# Editing a minibinder against a VRR-NUC domain-containing protein

Target, a VRR-NUC domain-containing protein or one domain of it: MKEKTFENKIKGFLKDNNCYFIKYWGGGYFTESGVPDLLVCCNGYFLGLEIKADNGIVSDLQKYNIEQIKKAGGMAMVVYPKDFDRLKELIRRLNNE

Starting binder, a helical chain of 81 residues: MSLEAILKFDALALALFMEIARAFRKFGKPSSKKQKKIDKLFKKYTKKFEKMLMKNPNPSEEEMQKVVKKFKKELYKIIKS

Predicted starting complex, target first:
């Protein structure tokens, strides 16, 4: 599955499950930013989502930002297509907290 | 662009979104109209931080915190409007 197609499926699920999100662009000069592709707020919980196609590689900067989100009290995950059911479960759980 | 500047930019972007999440926790999720205003505010402040880092790639923690505080004030104005 192509990364953009998968991203659109995730966005659709988030909209259907009452989540707020921003698609992160990194700004003009900071296109090398490692901030996760989607910054999500579900029921007041912060969740960063780094979205990958099946063979996508996670950069060291992306890994670093995922850990910084967790250290700051948020959640973050790398999401391959095989992880979509796990992501859905997480979102449903956050919305029930 | 240096790695150090990228790391500071990333930290600010995350701090801005964390303020959004904290505000939604405190006041509830705002209307779609307010959410669109918050989207624009987030982009405004990431561009502001871009300019700051282009001028000074190593701003002090105090300077960065001042930007986040200004963002928080504007965020709360949108939510409470």
């Amino acid at each position: 599955m192509k990364e953009k197609t998968f991203e659109n499926k995730i966005k659709g699920f988030l909209k259907d499950n009452n989540c707020y999100f921003i698609k992160y662009w990194g700004g003009g000069y900071f296109t090398e930013s490692g901030v996760p592709d989607l910054l999500v707020c579900c029921n007041g919980y912060f969740l960063g989502l780094e979205i990958k196609a099946d063979n996508g590689i996670v950069s060291d900067l992306q890994k670093y930002n995922i850990e910084q989100i967790k250290k700051a009290g948020g959640m973050a995950m790398v999401v391959y297509p095989k992880d979509f059911d796990r992501l859905k479960e997480l979102i449903r759980r956050l919305n029930n907290e | 662009m240096s790695l150090e500047a990228i790391l500071k930019f990333d930290a600010l972007a995350l701090a801005l979104f964390m303020e959004i999440a904290r505000a939604f926790r405190k006041f509830g999720k705002p209307s779609s109209k307010k959410q669109k205003k918050i989207d624009k505010l987030f982009k405004k402040y990431t561009k502001k931080f871009e300019k700051m880092l282009m001028k000074n790639p190593n701003p002090s923690e105090e300077e960065m915190q001042k930007v986040v505080k200004k963002f928080k004030k504007e965020l709360y104005k949108i939510i409470k409007s």

The site on the target spans strands bearing Tyr20, Ile22, Cys41 and Phe46, a loop running from Tyr24 to Val35, and a helical face with Leu61, Asn65 and Ile69. Every structure and binding effect described here comes from computation, not experiment.

Each variant is made from, and compared with, the reference: the best design so far. Edits are always in the binder.

## 1. Ala5 to Gly, Ile20 to Phe

Q: Are Ala5 to Gly and Ile20 to Phe together affinity-enhancing, affinity-reducing or affinity-neutral?

A: Strongly affinity-reducing, by prediction. Phe20 keeps the target's Tyr20 and reaches Cys41, but the binder's Ile6, Phe9 and Lys29 lose contacts. Glycine may loosen the first helix, or the larger ring may shift the fit.

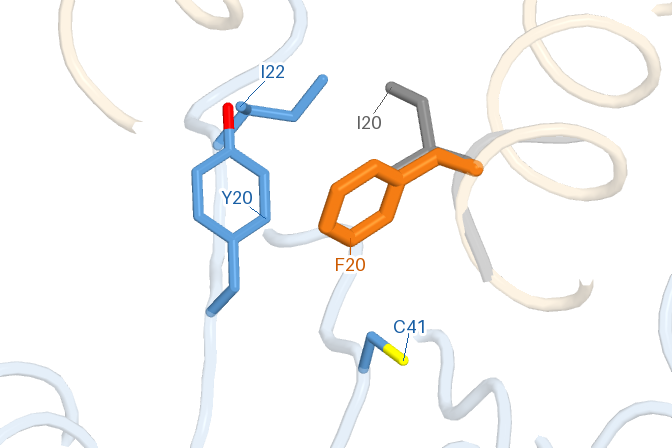
Ile20 to Phe beside Tyr20, Ile22 and Cys41, with the old side chain gray, the new one orange and the target's residues blue. These views use one predicted model apiece and draw its polar contacts as dashes; the description keeps to bonds found in a majority of the models.

## 2. Met1 to Ile, Asp10 to Asn

Q: Does the variant with Met1 to Ile and Asp10 to Asn bind more tightly than the reference?

A: No; predicted binding is much weaker. Ile1 adds the target's Tyr29 to its Phe30 contact. Asn10 still hydrogen-bonds to the target's Ser33 and Asn65, but loses the bond to the Gly34 backbone. That loop may prefer a carboxylate, which accepts hydrogen bonds at both oxygens.

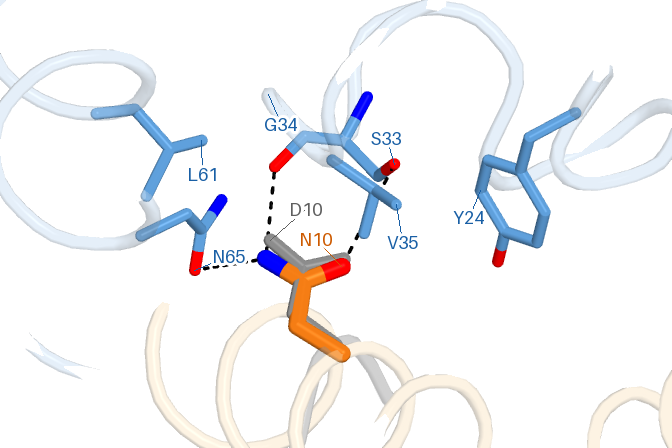
Asp10 to Asn near Ser33, Gly34, Val35 and Asn65.

## 3. Leu14 to Phe, Ala21 to Pro

Q: Does binding survive Leu14 to Phe and Ala21 to Pro intact?

A: No, it weakens sharply in the model. Phe14 adds the target's Pro36 and Asn65 to Val35 and Ile69, and Pro21 meets Gly44 and Phe46. Yet the binder's Ile6, Phe9 and Ala13 lose loop contacts. Proline within a helix breaks backbone hydrogen bonding and may bend it.

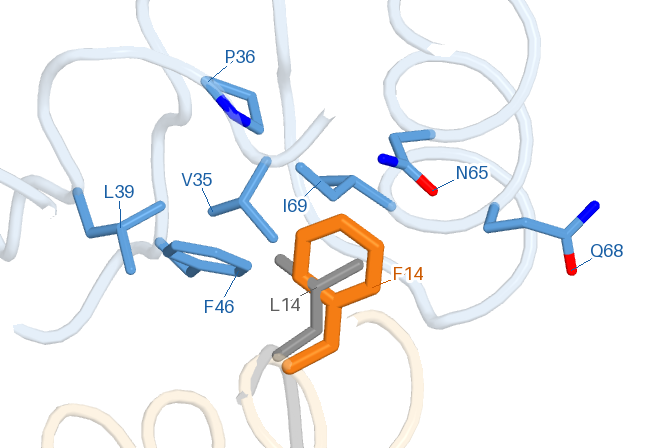
Leu14 to Phe among Val35, Pro36, Asn65 and Ile69.

## 4. Phe17 to Asp, Ile38 to Lys

Q: How would you categorise the affinity effect of Phe17 to Asp with Ile38 to Lys?

A: Heavily affinity-reducing, as computed, with no reliable bound arrangement. Phe17 lies against the target's Tyr20, Ile22, Leu39, Val40, Cys41 and Phe46, whereas Ile38 only grazes Tyr20. Putting a charge into that nonpolar pocket is the likelier cause.

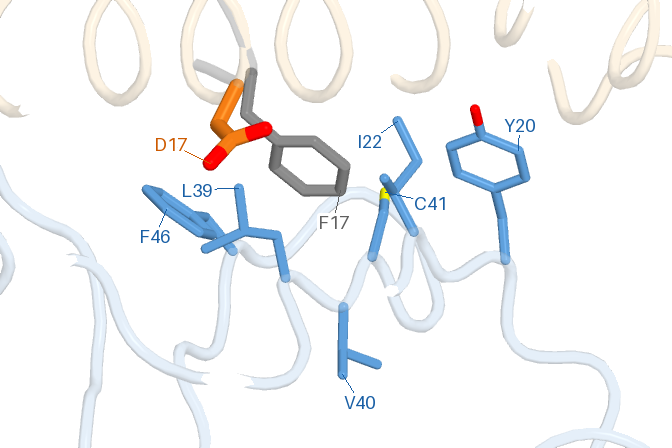
Phe17 to Asp, laid onto the earlier design's pose, among Tyr20, Ile22, Leu39, Cys41 and Phe46.

## 5. Met18 to Asn, Ala21 to Phe

Q: Do Met18 to Asn and Ala21 to Phe give tighter binding than the reference?

A: No; modelled binding is far weaker. Met18 covers the target's Phe46 and Ala72, while the short, polar Asn18 hardly reaches Phe46. Phe21 settles against Gly44, Tyr45 and Phe46, but the binder's Phe17 loses Cys41, possibly through crowding.

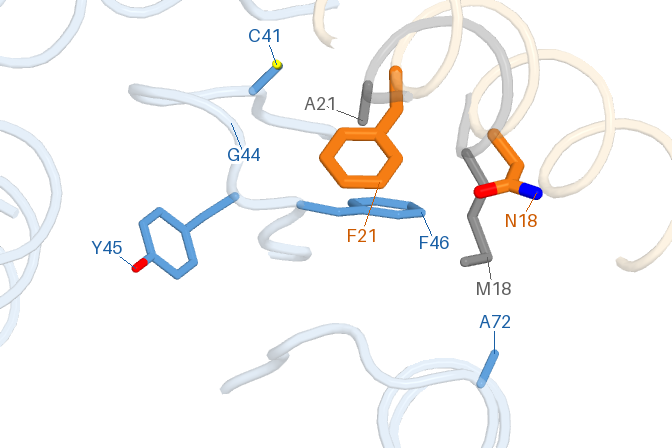
Ala21 to Phe and Met18 to Asn near Gly44, Tyr45, Phe46 and Ala72.

## 6. Phe9 to Tyr, Val67 to Ala

Q: Does binding hold up under Phe9 to Tyr and Val67 to Ala?

A: Yes, and it is predicted to improve. Tyr9 keeps a ring against the target's Tyr24 and Phe30, adds Ser33 and hydrogen-bonds to the Gly26 backbone. A hydroxyl plausibly suits this loop's exposed backbone. Position 67 has no lasting target contact, though it could act indirectly. Both edits enter the reference.

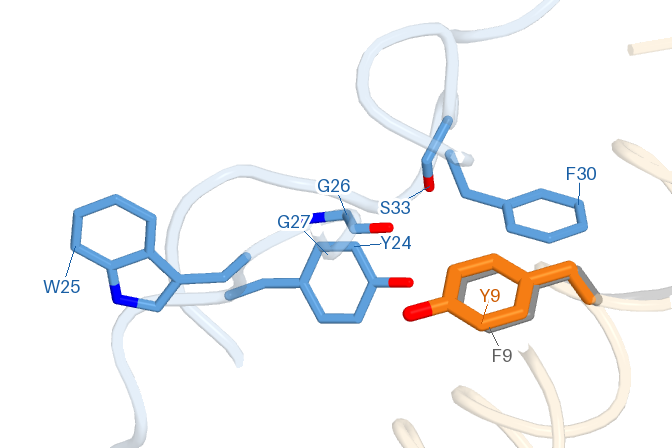
Phe9 to Tyr beside Tyr24, Gly26, Phe30 and Ser33.

## 7. Met18 to Gly, Phe24 to Thr

Q: Do Met18 to Gly and Phe24 to Thr enhance affinity, reduce it or leave it alone?

A: They reduce predicted affinity greatly. Gly18 gives up packing against the target's Phe46 and Ala72. Thr24 retains Cys41 but loses Tyr20, as does the binder's Phe17. Both edits strip nonpolar surface from around the pocket, which probably explains the drop.

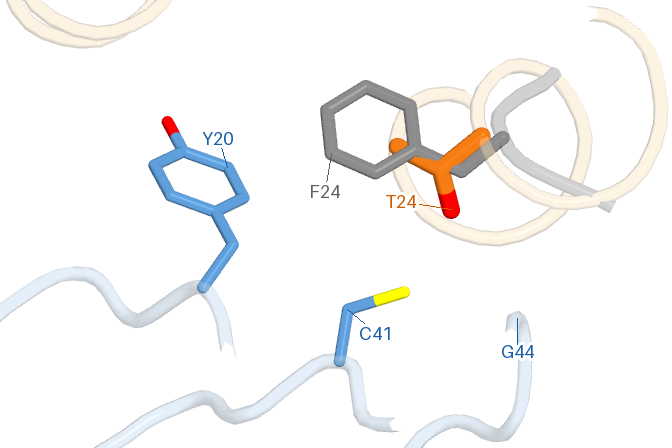
Phe24 to Thr near Tyr20, Cys41 and Gly44.

## 8. Tyr9 to Arg, Asp10 to Ser

Q: Is the variant with Tyr9 to Arg and Asp10 to Ser a tighter binder than the reference?

A: No; binding is expected to be much weaker. Arg9 bonds to the target's Gly26 backbone but loses the ring's packing on Tyr24, Phe30 and Ser33. Ser10 bonds only to the Ser33 backbone, apparently too short to bridge to Asn65.

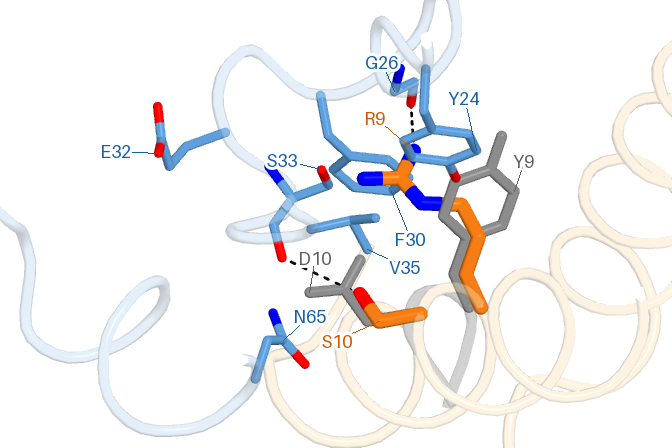
Tyr9 to Arg and Asp10 to Ser near Tyr24, Gly26, Phe30, Ser33 and Asn65.

## 9. Tyr9 to Phe, Arg25 to Tyr

Q: Does binding come through Tyr9 to Phe and Arg25 to Tyr intact?

A: No, the model has it weakening. Phe9 keeps the target's Phe30 and Ser33 but loses Tyr24 and the Gly26 hydrogen bond. Tyr25 rests on Gly44, as arginine does. This supports a role for the hydroxyl at position 9, although the second edit may contribute.

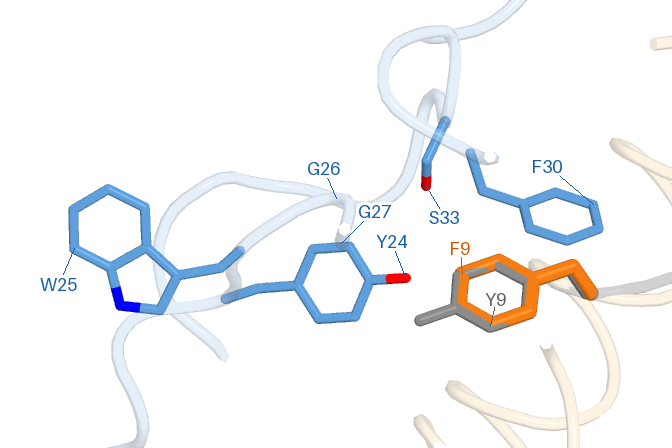
Tyr9 to Phe beside Tyr24, Gly26, Phe30 and Ser33.

## 10. Ala5 to Thr, Asp39 to Thr

Q: Is Ala5 to Thr with Asp39 to Thr affinity-enhancing, affinity-reducing or affinity-neutral?

A: Affinity-enhancing, by prediction. Thr5 lies against the target's Phe30, which alanine only brushes. Thr39 keeps a hydrogen bond to the target's Tyr20 and adds another from its own backbone, while the binder's Phe42 gains Leu39. These gains seem to outweigh losing the contact from Ile6 to Phe30 and the bond from Tyr9 to Gly26. Both edits are carried forward.

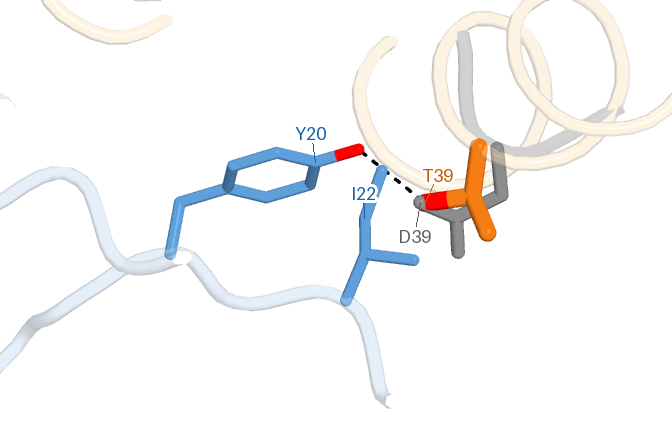
Asp39 to Thr near Tyr20 and Ile22.

## 11. Ile6 to Thr, Ala13 to Val

Q: With Ile6 to Thr and Ala13 to Val, does the binder hold the target more tightly?

A: No, computed binding is essentially unchanged. Thr6 loses isoleucine's packing on the target's Glu32, while Val13 adds Val35 to its Tyr24 contact. The edits may cancel, or both may matter little. Neither is kept.

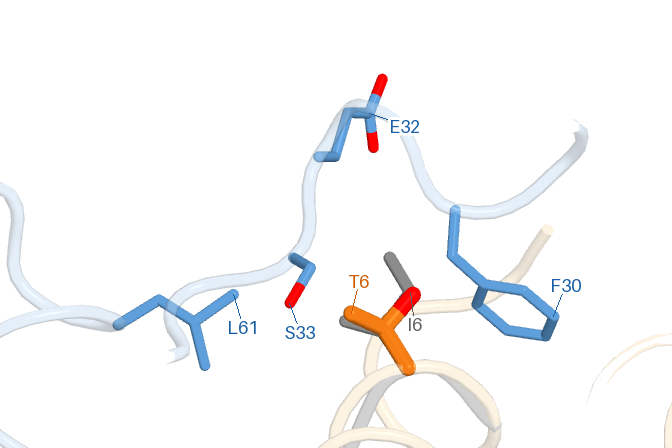
Ile6 to Thr near Phe30, Glu32, Ser33 and Leu61.

## 12. Asp10 to Thr, Leu53 to Phe

Q: Does binding survive Asp10 to Thr and Leu53 to Phe?

A: Not intact; it is predicted to weaken. Thr10 still touches the target's Val35 and Asn65 and bonds to the Ser33 backbone, but the hydrogen bonds to Gly34 and Asn65 disappear. Phe53 meets Phe30 just as leucine does, so the lost polar network is the likelier cause.

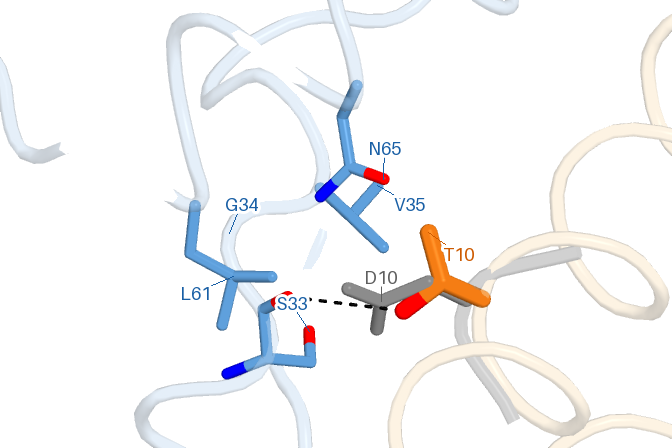
Asp10 to Thr near Ser33, Gly34, Val35 and Asn65.

## 13. Leu7 to Ile, Ala21 to Gln

Q: Which affinity category fits Leu7 to Ile with Ala21 to Gln?

A: Strongly affinity-reducing in the model, which finds no dependable pose. In the reference, Leu7 rests on the target's Tyr64 and Ala21 on Phe46. A long polar glutamine may fit poorly in that nonpolar spot, but there are no new contacts to confirm this.

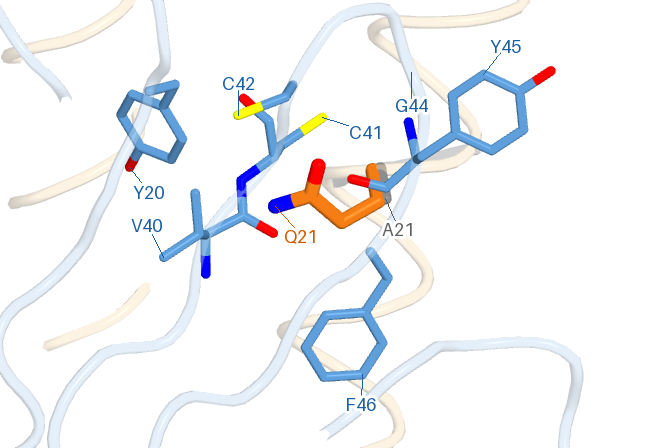
Ala21 to Gln, laid onto the earlier design's pose, near Cys41, Gly44, Tyr45 and Phe46.

## 14. Leu3 to Tyr, Ile38 to Val

Q: Do Leu3 to Tyr and Ile38 to Val tighten binding relative to the reference?

A: No, predicted binding stays about the same. Tyr3 makes fuller contact with the target's Leu61, and Val38 skims Tyr20 as isoleucine does. Both positions seem peripheral, and the reference stands.

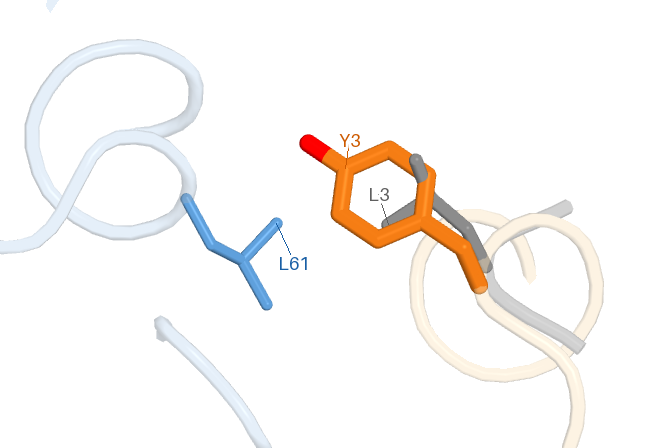
Leu3 to Tyr beside Leu61.

## 15. Asp10 to His, Arg25 to Asn

Q: Does binding withstand Asp10 to His and Arg25 to Asn?

A: No, modelled binding falls steeply. His10 bonds to the target's Ser33 but loses Gly34 and Asn65. Asn25 gives up arginine's hydrogen bond to Tyr45 and scarcely reaches Gly44. Either loss could matter, though every variant replacing Asp10 has fared worse.

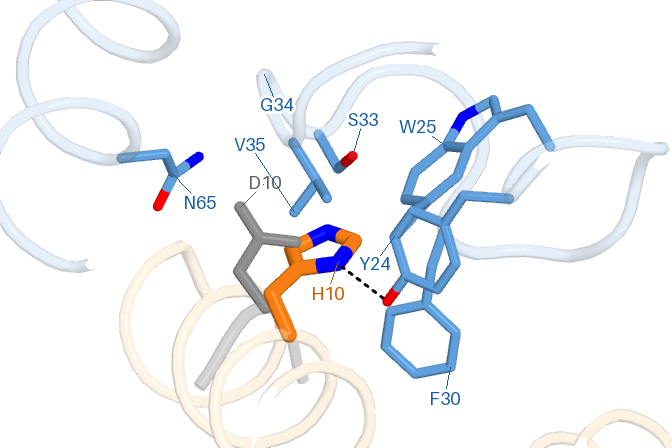
Asp10 to His near Ser33, Gly34, Val35 and Asn65.

## 16. Met1 to Pro, Ala21 to Val

Q: Do Met1 to Pro and Ala21 to Val raise affinity, lower it or leave it unchanged?

A: They raise predicted affinity. Pro1 keeps the target's Tyr29 and Phe30, and at the chain's start it interrupts no helix. Val21 adds Cys41 to Phe46, and the binder's Ile6 and Glu50 gain loop contacts. Compact, nonpolar valine may fill a space that suits proline, phenylalanine and glutamine poorly, though none was tried alone. Both edits join the reference.

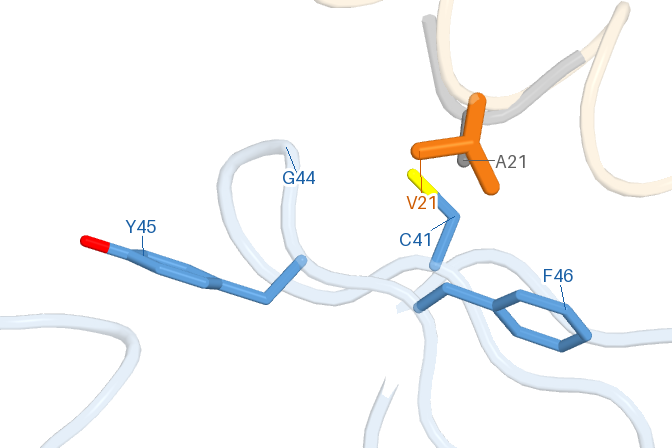
Ala21 to Val near Cys41, Gly44, Tyr45 and Phe46.

## 17. Ala13 to Val, Arg25 to Lys

Q: Does the variant with Ala13 to Val and Arg25 to Lys bind more tightly than the reference?

A: No, binding is expected to be essentially unchanged. Val13 again adds the target's Val35, while Lys25 loses arginine's bond to the Gly44 backbone. That bond may be dispensable, or the changes may offset each other. Neither is adopted.

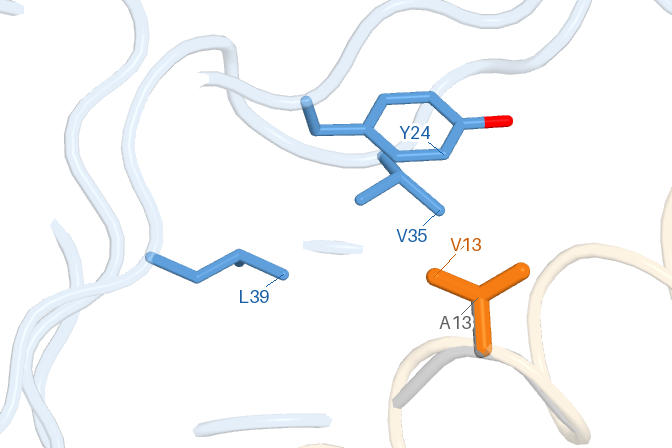
Ala13 to Val near Tyr24, Val35 and Leu39.

## 18. Ile38 to Ala, Glu50 to Gln

Q: Does binding survive Ile38 to Ala and Glu50 to Gln intact?

A: Yes, it is computed to stay about level. Position 38 remains at the fringe of the target's Tyr20. Gln50 keeps Phe30 and trades a backbone hydrogen bond at Tyr29 for one at Gly26, suggesting the charge is not essential. The reference stays.

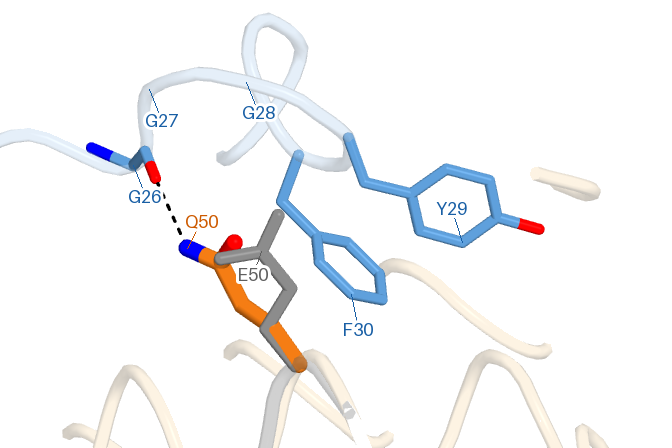
Glu50 to Gln near Gly26, Tyr29 and Phe30.

## The best design

The best design comes from variant 16: PSLETILKYDALALALFMEIVRAFRKFGKPSSKKQKKITKLFKKYTKKFEKMLMKNPNPSEEEMQKAVKKFKKELYKIIKS

It carries Met1 to Pro, Ala5 to Thr, Phe9 to Tyr, Ala21 to Val, Asp39 to Thr and Val67 to Ala. Its modelled interface is confident, and it is predicted to bind far better than the start.

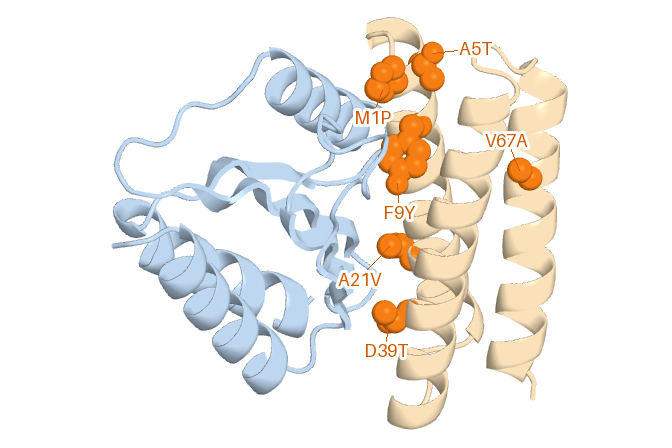
The whole final complex, target pale blue and binder pale orange, with side chains that differ from the start as orange spheres.

## What this target wants

Edits came in pairs, so preferences at single positions are inferences.

Over the target's strands, the predictions favor a nonpolar core: Phe17 in the pocket between Ile22, Leu39 and Phe46, flanked by the binder's Leu14, Met18, Ile20 and Phe24, with a compact valine at 21. Threonine at 39 supplies hydrogen bonds to the target's Tyr20.

At the target's loop, they favor Asp10 linking Ser33 and Gly34 to Asn65, and Tyr9 combining ring packing with a hydroxyl. The binder's Pro1 and Thr5 rest against Phe30. Positions 3, 6, 13, 38 and 50 tolerate the changes tried, as does 25 with lysine.

The predictions argue against replacing Asp10, putting charge at 17, shrinking 18 or 24, placing large side chains at 21, and introducing glycine or proline inside the first helix.